An arginine on a loop, with a tyrosine on one side and a second arginine on the other, marks the site we are looking at. It belongs to a CarD-like/TRCF RNAP-interacting domain-containing protein from unclassified Candidatus Saccharibacteria, and our sequence may be just one domain of that protein.

The target: MLKVGQVIMYRRDVCTVKAIVKNYRDDHDYYKLAPFYDESLMIHAPMDGVDNSCRHLLSKPEIEKLISLIPTIECIDTDDRTLESIYKELYHSEKHEDLVRIIKTAYMRGEKKIEKGQKRSERDKEYFRKAEKALYSELAVVLEKSIDDTREYMVDRVAALAS

The starting design, an 84-residue minibinder: MSLEERIELMVEKFIAYLKEYAFNEDDILEEDEILNAALYGAKKAGLEEYTDIIADKVVRGSKPQKELVELLREAGEEVKEAAQ

A model of the two together, with the target as the first chain:
């Protein structure tokens, strides 16, 4: 059961629990959540389905574990139609390793296209943006850094592993 | 801004909200996602007084995005009737 003032993930957004609203709709209780991206908005999450829509943020030890796994996460190598289906599944899984796989794949494919003088795929750019937003928004809160500083920190930490 | 313009803005904002949770019109959205997209659209369009009408029309089980836009436009027609 979530408590008022608690910071939680609603789907892919970091939110603060603001209230519990009894009998909000159809005799069901809801949490009111304020997303970090716009605290004036109120997200209503049904209490009965909280395990489906909400989860806790990573702990710092769990972030260290994620960092250690990043070098082992392989990029996706398949045709463009199959790739879209895989990106969708990875994004909707909401698993951190799956978000990293999207990020690595879209980045590598973009670099290969630039080497050939081609433009990045619009699909790759969109999934890259969404996966980075989802991952770094959460990590930034836990690490107490900006989004940009979080990205730099993660890149530096992964590079240090390869040395 | 006219009521019709606000309804079109609501639809625009609803679609924009869903793009963060669904990338194409075939994605199936859960009821909580649909509810919150509708609440977002209504708030951004200044239609908060009609959220019950809007939510009751569009929050009817899990649905693909493409069906939801049509339902939201139907909710807009009901809002026009309620506003007289």
């Amino acid at each position: 059961m979530l408590k008022v003032g608690q910071v939680i993930m609603y789907r892919r957004d970091v939110c603060t629990v603001k209230a519990i609203v009894k009998n909000y709709r159809d005799d069901h209780d809801y949490y009111k959540l304020a997303p970090f991206y716009d605290e004036s908005l109120m997200i209503h999450a049904p209490m009965d389905g909280v395990d489906n829509s909400c989860r806790h943020l990573l702990s710092k030890p769990e972030i260290e574990k994620l960092i250690s796994l990043i070098p082992t996460i392989e990029c996706i190598d398949t045709d463009d139609r199959t790739l879209e289906s895989i990106y969708k599944e990875l994004y909707h899984s909401e698993k951190h390793e799956d978000l990293v796989r999207i990020i690595k794949t879209a980045y590598m494919r973009g670099e290969k296209k630039i080497e050939k003088g081609q433009k990045r795929s619009e699909r790759d750019k969109e999934y890259f943006r969404k996966a980075e937003k989802a991952l770094y928004s959460e990590l930034a809160v836990v690490l107490e850094k900006s989004i940009d500083d979080t990205r730099e920190y993660m890149v530096d930490r992964v590079a240090a592993l390869a040395s | 801004m006219s009521l019709e313009e606000r309804i079109e803005l609501m639809v625009e904002k609803f679609i924009a909200y869903l793009k963060e949770y669904a990338f194409n019109e075939d994605d199936i959205l859960e009821e909580d996602e649909i509810l919150n997209a509708a609440l977002y659209g209504a708030k951004k369009a200044g239609l908060e007084e009609y959220t019950d009408i809007i939510a009751d029309k569009v929050v009817r089980g899990s649905k693909p995005q493409k069906e939801l836009v049509e339902l939201l436009r139907e909710a807009g027609e009901e809002v026009k009737e309620a506003a007289q």

Every structure and outcome here is computed, with no measurement of affinity behind it.

That arginine is the target's Arg11, and it pairs with Asp32 on the binder's second helix. The end of the binder's first helix and the following loop face target helices bearing Lys88, Tyr91, His92 and Lys130. Each step makes substitutions in the parent sequence, our best design so far, and is compared with it.

## Step 1: Positions 23, 27 and 40

With F23Y, D27F and Y40P, the design ranks worse. In the binder's loop, Tyr23 gives up the phenylalanine's contacts with target Tyr91, Tyr127 and Lys130, while Phe27 trades a salt bridge to target Lys88 for contact with His92. Pro40 still meets target Leu41, but proline may distort the second helix. The parent sequence stays.

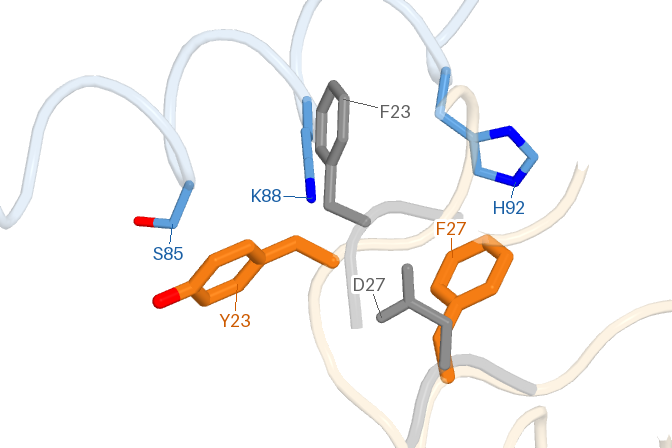
F23Y and D27F near target Ser85, Lys88 and His92, with the old binder laid onto the new pose; old side chains are gray, new ones orange and target residues blue. Throughout, dashed lines are the polar contacts of just the one model drawn; the text follows the consensus of the predictions, so the two can differ.

## Step 2: Positions 30, 39 and 59

E30R, L39V and V59L make a far poorer predicted binder. Val39 keeps its contact with target His44, and Leu59 now rests against target Arg25. But Arg30 brings a positive charge up to target Arg11 from the binder's loop, and binder Asp27 loses its salt bridge. Repulsion is a plausible cause, though nothing isolates it.

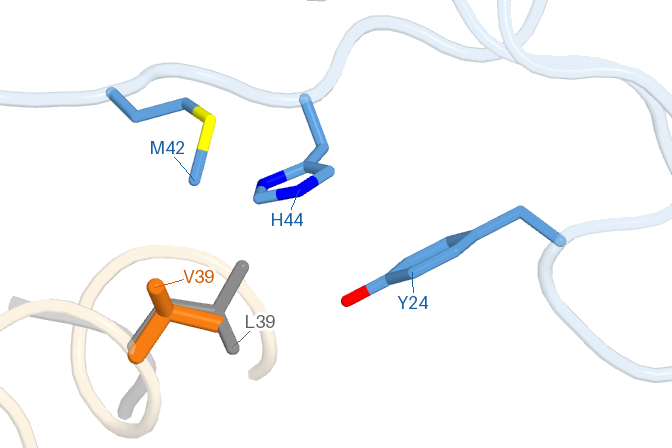
L39V beside target Tyr24, Met42 and His44.

## Step 3: Positions 20, 32 and 35

For E20Y, D32Q and L35K, the predicted effect is strongly negative. The complex cannot be placed reliably, so we reason from what is removed. Glu20 pairs with target Arg129 and Lys133, and Asp32 with Arg11; neither replacement carries a charge. Leu35 lies against target Arg25 and Tyr30, where a lysine would probably face repulsion.

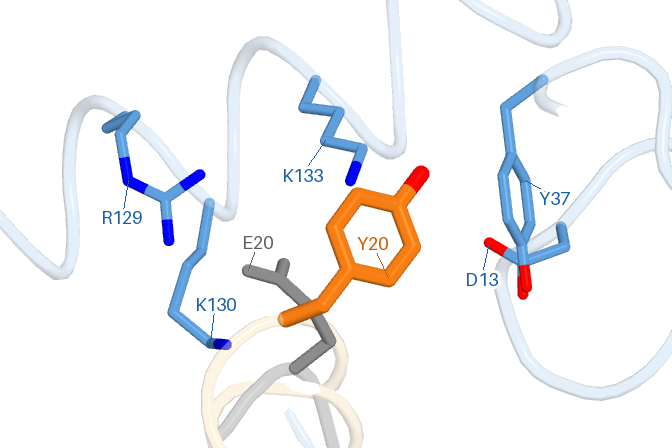
E20Y, laid onto the parent's pose, with target Asp13, Tyr37, Arg129, Lys130 and Lys133.

## Step 4: Positions 17, 33 and 44

Y17W, E33R and K44I together rank worse. On the first helix, Trp17 reaches target Leu41 and Ile43, where tyrosine makes only glancing contact. On the second, Ile44 forfeits a salt bridge to target Asp38, and Arg33 sits close to target Arg11 and Arg12. Like charges may again be the trouble, and binder Asn36 also loses its hydrogen bond to target Tyr10.

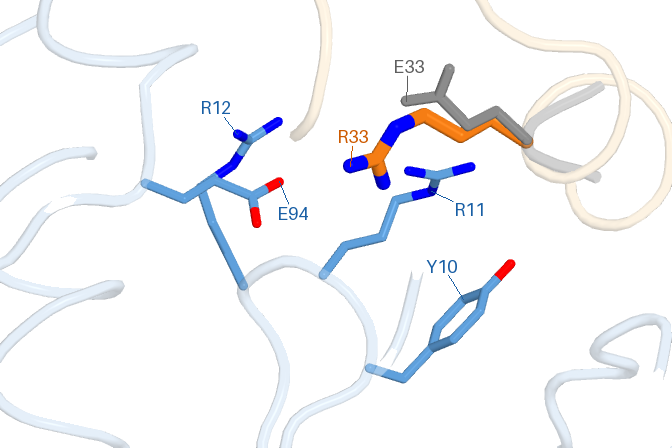
E33R among target Tyr10, Arg11, Arg12 and Glu94.

## Step 5: Positions 23, 36 and 40

The combination F23W, N36I and Y40F is predicted to be very harmful. No dependable pose emerges. In the parent sequence, Asn36 hydrogen-bonds to target Tyr10 and the backbone of His44, which an isoleucine side chain cannot do. Trp23 also adds bulk to the loop, and Phe40 drops a hydroxyl near target Leu41, so the cause remains open.

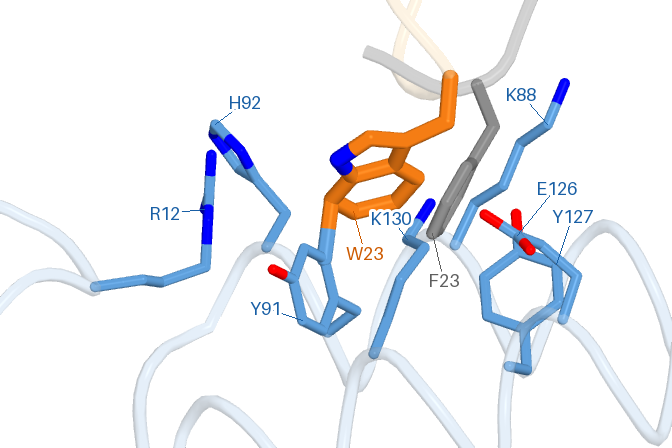
F23W with target Arg12, Lys88, Tyr91, His92, Glu126, Tyr127 and Lys130.

## Step 6: Positions 17 and 21

Y17W with Y21F is predicted to be harmless, ranking about level with the parent sequence, which we keep. Trp17 touches target Leu41. Phe21, without a hydroxyl, loses the hydrogen bond to target Asp13, while its backbone bonds to His92. Since Trp17 is tolerated here, step 4's decline more likely comes from its other substitutions.

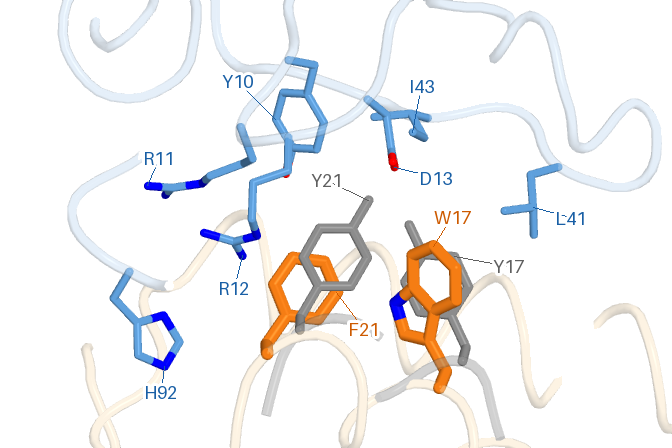
Y21F and Y17W with target Tyr10, Arg11, Arg12, Asp13, Leu41, Ile43 and His92.

## Step 7: Positions 17, 35 and 39

Y17R, L35A and L39M rank far worse. Without a trustworthy pose, we can only look at the old contacts. Alanine is probably too short to replace Leu35 against target Arg25 and Tyr30. Methionine puts a more flexible chain where Leu39 meets target His44, and Arg17 introduces charge near target Tyr10 and Ile43.

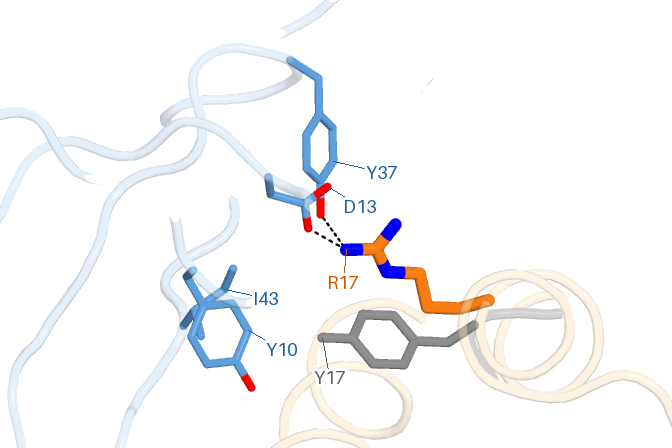
Y17R near target Tyr10, Asp13, Tyr37 and Ile43.

## Step 8: Positions 32, 33 and 43

D32Y, E33L and K43E, all on the second helix, give a much poorer predicted binder. The pose is again uncertain. Both acids beside target Arg11 are gone, including Asp32, which also hydrogen-bonds to Tyr10, and Glu43 replaces a lysine lying against target Leu41. Leaving that arginine without a partner is a likely cost.

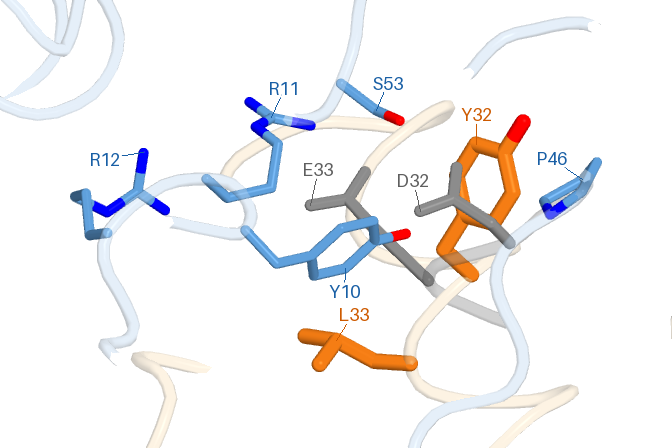
D32Y and E33L with target Tyr10, Arg11, Arg12, Pro46 and Ser53.

## Step 9: Positions 33 and 59

The predicted effect of E33D and V59A is negative. Yet Asp33 forms a salt bridge with target Arg11, and on the third helix, the backbone of Ala59 bonds to target Arg25. Look next door, though: binder Asp32 loses its bonds to both Tyr10 and Arg11. The shorter acid may be taking the arginine from a better-placed neighbour.

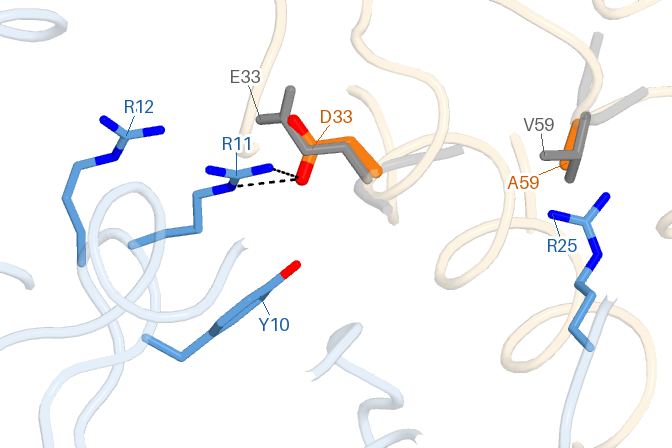
E33D and V59A with target Tyr10, Arg11, Arg12 and Arg25.

## Step 10: Positions 24, 51 and 70

With N24S, T51S and E70K, the design ranks better. Ser24 hydrogen-bonds to target Lys88, which the asparagine only brushes. The surrounding loop shifts its contacts: binder Ala22 now meets target Tyr91 and bonds to His92 through its backbone, while Phe23 leaves Tyr91 and Tyr127. Positions 51 and 70, on the third and fourth helices, stay clear of the target. Serine 24 is thus the likeliest contributor, though it is not tested alone. All three substitutions enter the parent sequence.

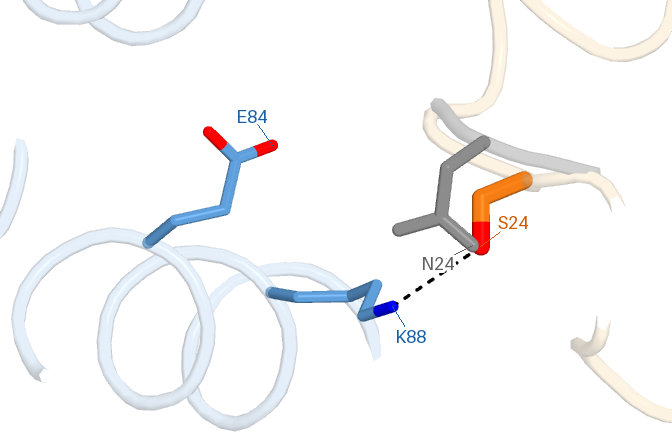
N24S beside target Glu84 and Lys88.

## Step 11: Positions 21 and 62

Y21R and S62K are, as a pair, predicted to be helpful. Arg21 turns the tyrosine's hydrogen bond with target Asp13 into a salt bridge, and its backbone bonds to His92. Binder Glu20 adds a salt bridge to target Lys130, and Tyr17 settles against Leu41. Lys62, in a loop, makes no lasting contact. Positive charge seems to suit position 21 because an acid faces it. We carry both forward.

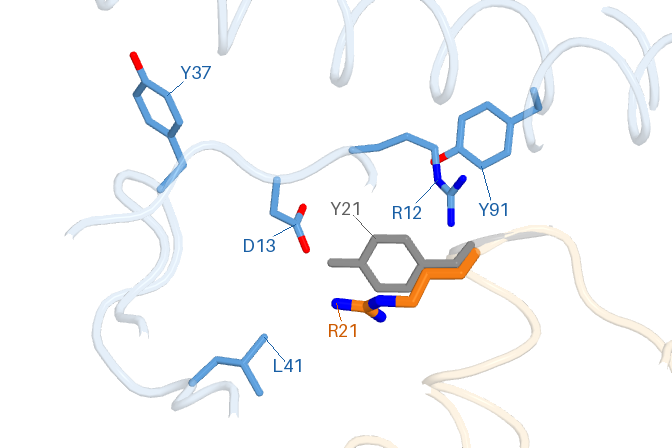
Y21R with target Arg12, Asp13, Tyr37, Leu41 and Tyr91.

## Step 12: Positions 22 and 35

A22E with L35V ranks far worse. Glu22 looks well connected, with salt bridges to target Arg123 and Lys130 and a hydrogen bond to Tyr127. However, binder Glu20 loses its bridges to Lys130 and Lys133, and the shorter Val35 no longer reaches target Arg25 and Tyr30. Competition between the acids, the lost leucine, or both could be responsible.

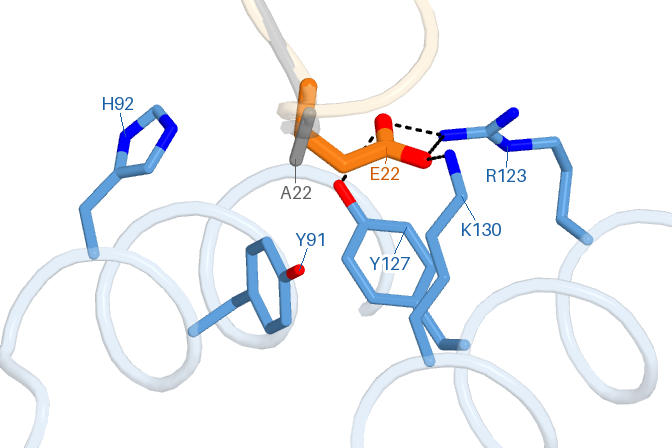
A22E among target Tyr91, His92, Arg123, Tyr127 and Lys130.

## Step 13: Positions 22 and 24

A22L and S24D leave the ranking essentially unchanged. Leu22 extends to target Glu126 and Lys130, and Asp24 makes a salt bridge with target Lys88 in place of serine's hydrogen bond. Meanwhile, binder Lys19 and Arg21 lose their backbone bonds to the target. Gains and losses may cancel, and the parent sequence stands.

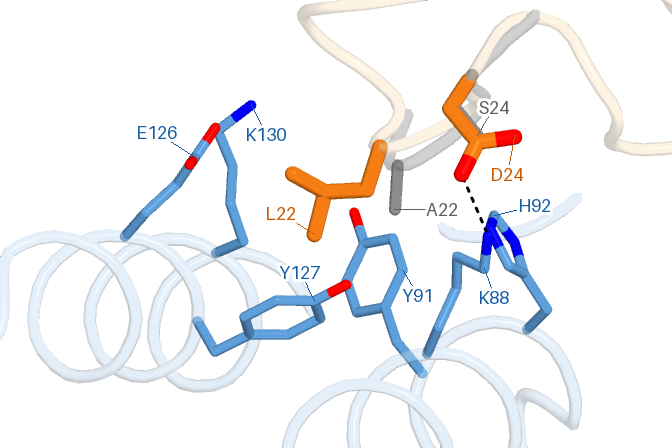
A22L and S24D with target Lys88, Tyr91, His92, Glu126, Tyr127 and Lys130.

## Step 14: Positions 44 and 68

K44Q and L68A yield a better predicted binder. Gln44, like the lysine before it, only grazes target Ser40, and position 68 on the fourth helix stays away from the interface. The contacts do not explain this gain. Both substitutions join the parent sequence.

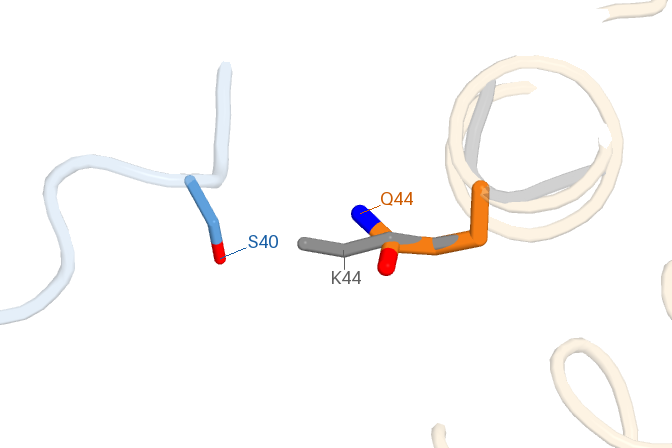
K44Q next to target Ser40.

## Step 15: Positions 20, 44 and 55

For E20W, Q44E and A55W, the predicted effect is strongly negative. Trp20 keeps a backbone bond to target Lys130 but cannot form glutamate's salt bridges with Arg129, Lys130 and Lys133. On the third helix, Trp55 lies against target Arg25 and Tyr30, apparently displacing binder Leu35 from Arg25. Glu44 has no stable partner. As in step 3, an aromatic ring seems a poor exchange for the acid at position 20.

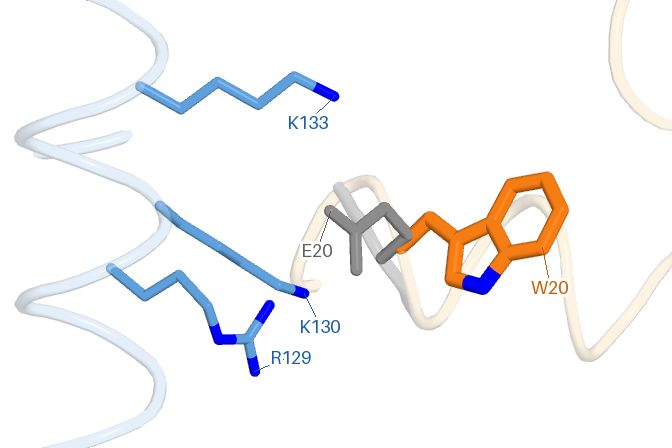
E20W facing target Arg129, Lys130 and Lys133.

## What the target asks for

The best design overall comes from step 14 and carries Y21R, N24S, K44Q, T51S, S62K, L68A and E70K. It ranks far better than the start, with a confidently predicted interface.

Its sequence: MSLEERIELMVEKFIAYLKERAFSEDDILEEDEILNAALYGAKQAGLEEYSDIIADKVVRGKKPQKEAVKLLREAGEEVKEAAQ

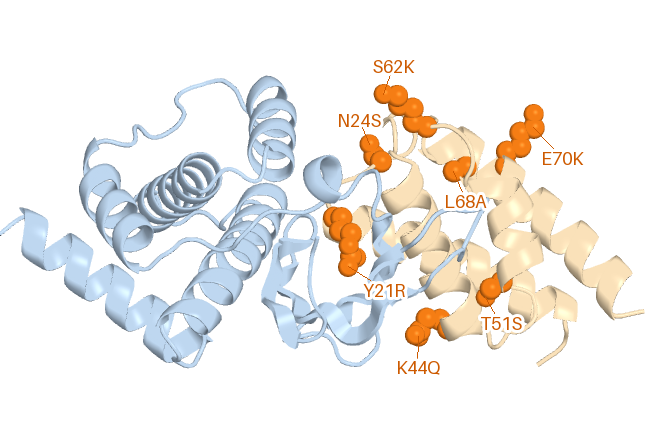
The whole final complex, with the target pale blue, the binder pale orange and side chains that differ from the start as orange spheres.

Because the substitutions come in groups, each single-position preference is an inference. The predictions favor acids facing the target's basic patches: binder Glu20 at Arg129, Lys130 and Lys133, Asp27 at Lys88, and Asp32 and Glu33 at Arg11. They also favor arginine at position 21, opposite target Asp13, and a small polar residue at 24, where serine or aspartate can engage Lys88. Alanine suffices at 22, and leucine appears tolerated.

Along the second helix, they favor keeping Asn36 for its hydrogen bonds to target Tyr10 and His44, with Leu35 against Arg25 and Tyr30, Leu39 against His44, and Tyr40 against Leu41.

They disfavor positive charge near target Arg11, aromatic replacements for Glu20 or Asp32, and shortening Leu35. Above all, they suggest avoiding a new contact that costs a neighbouring residue its established partner.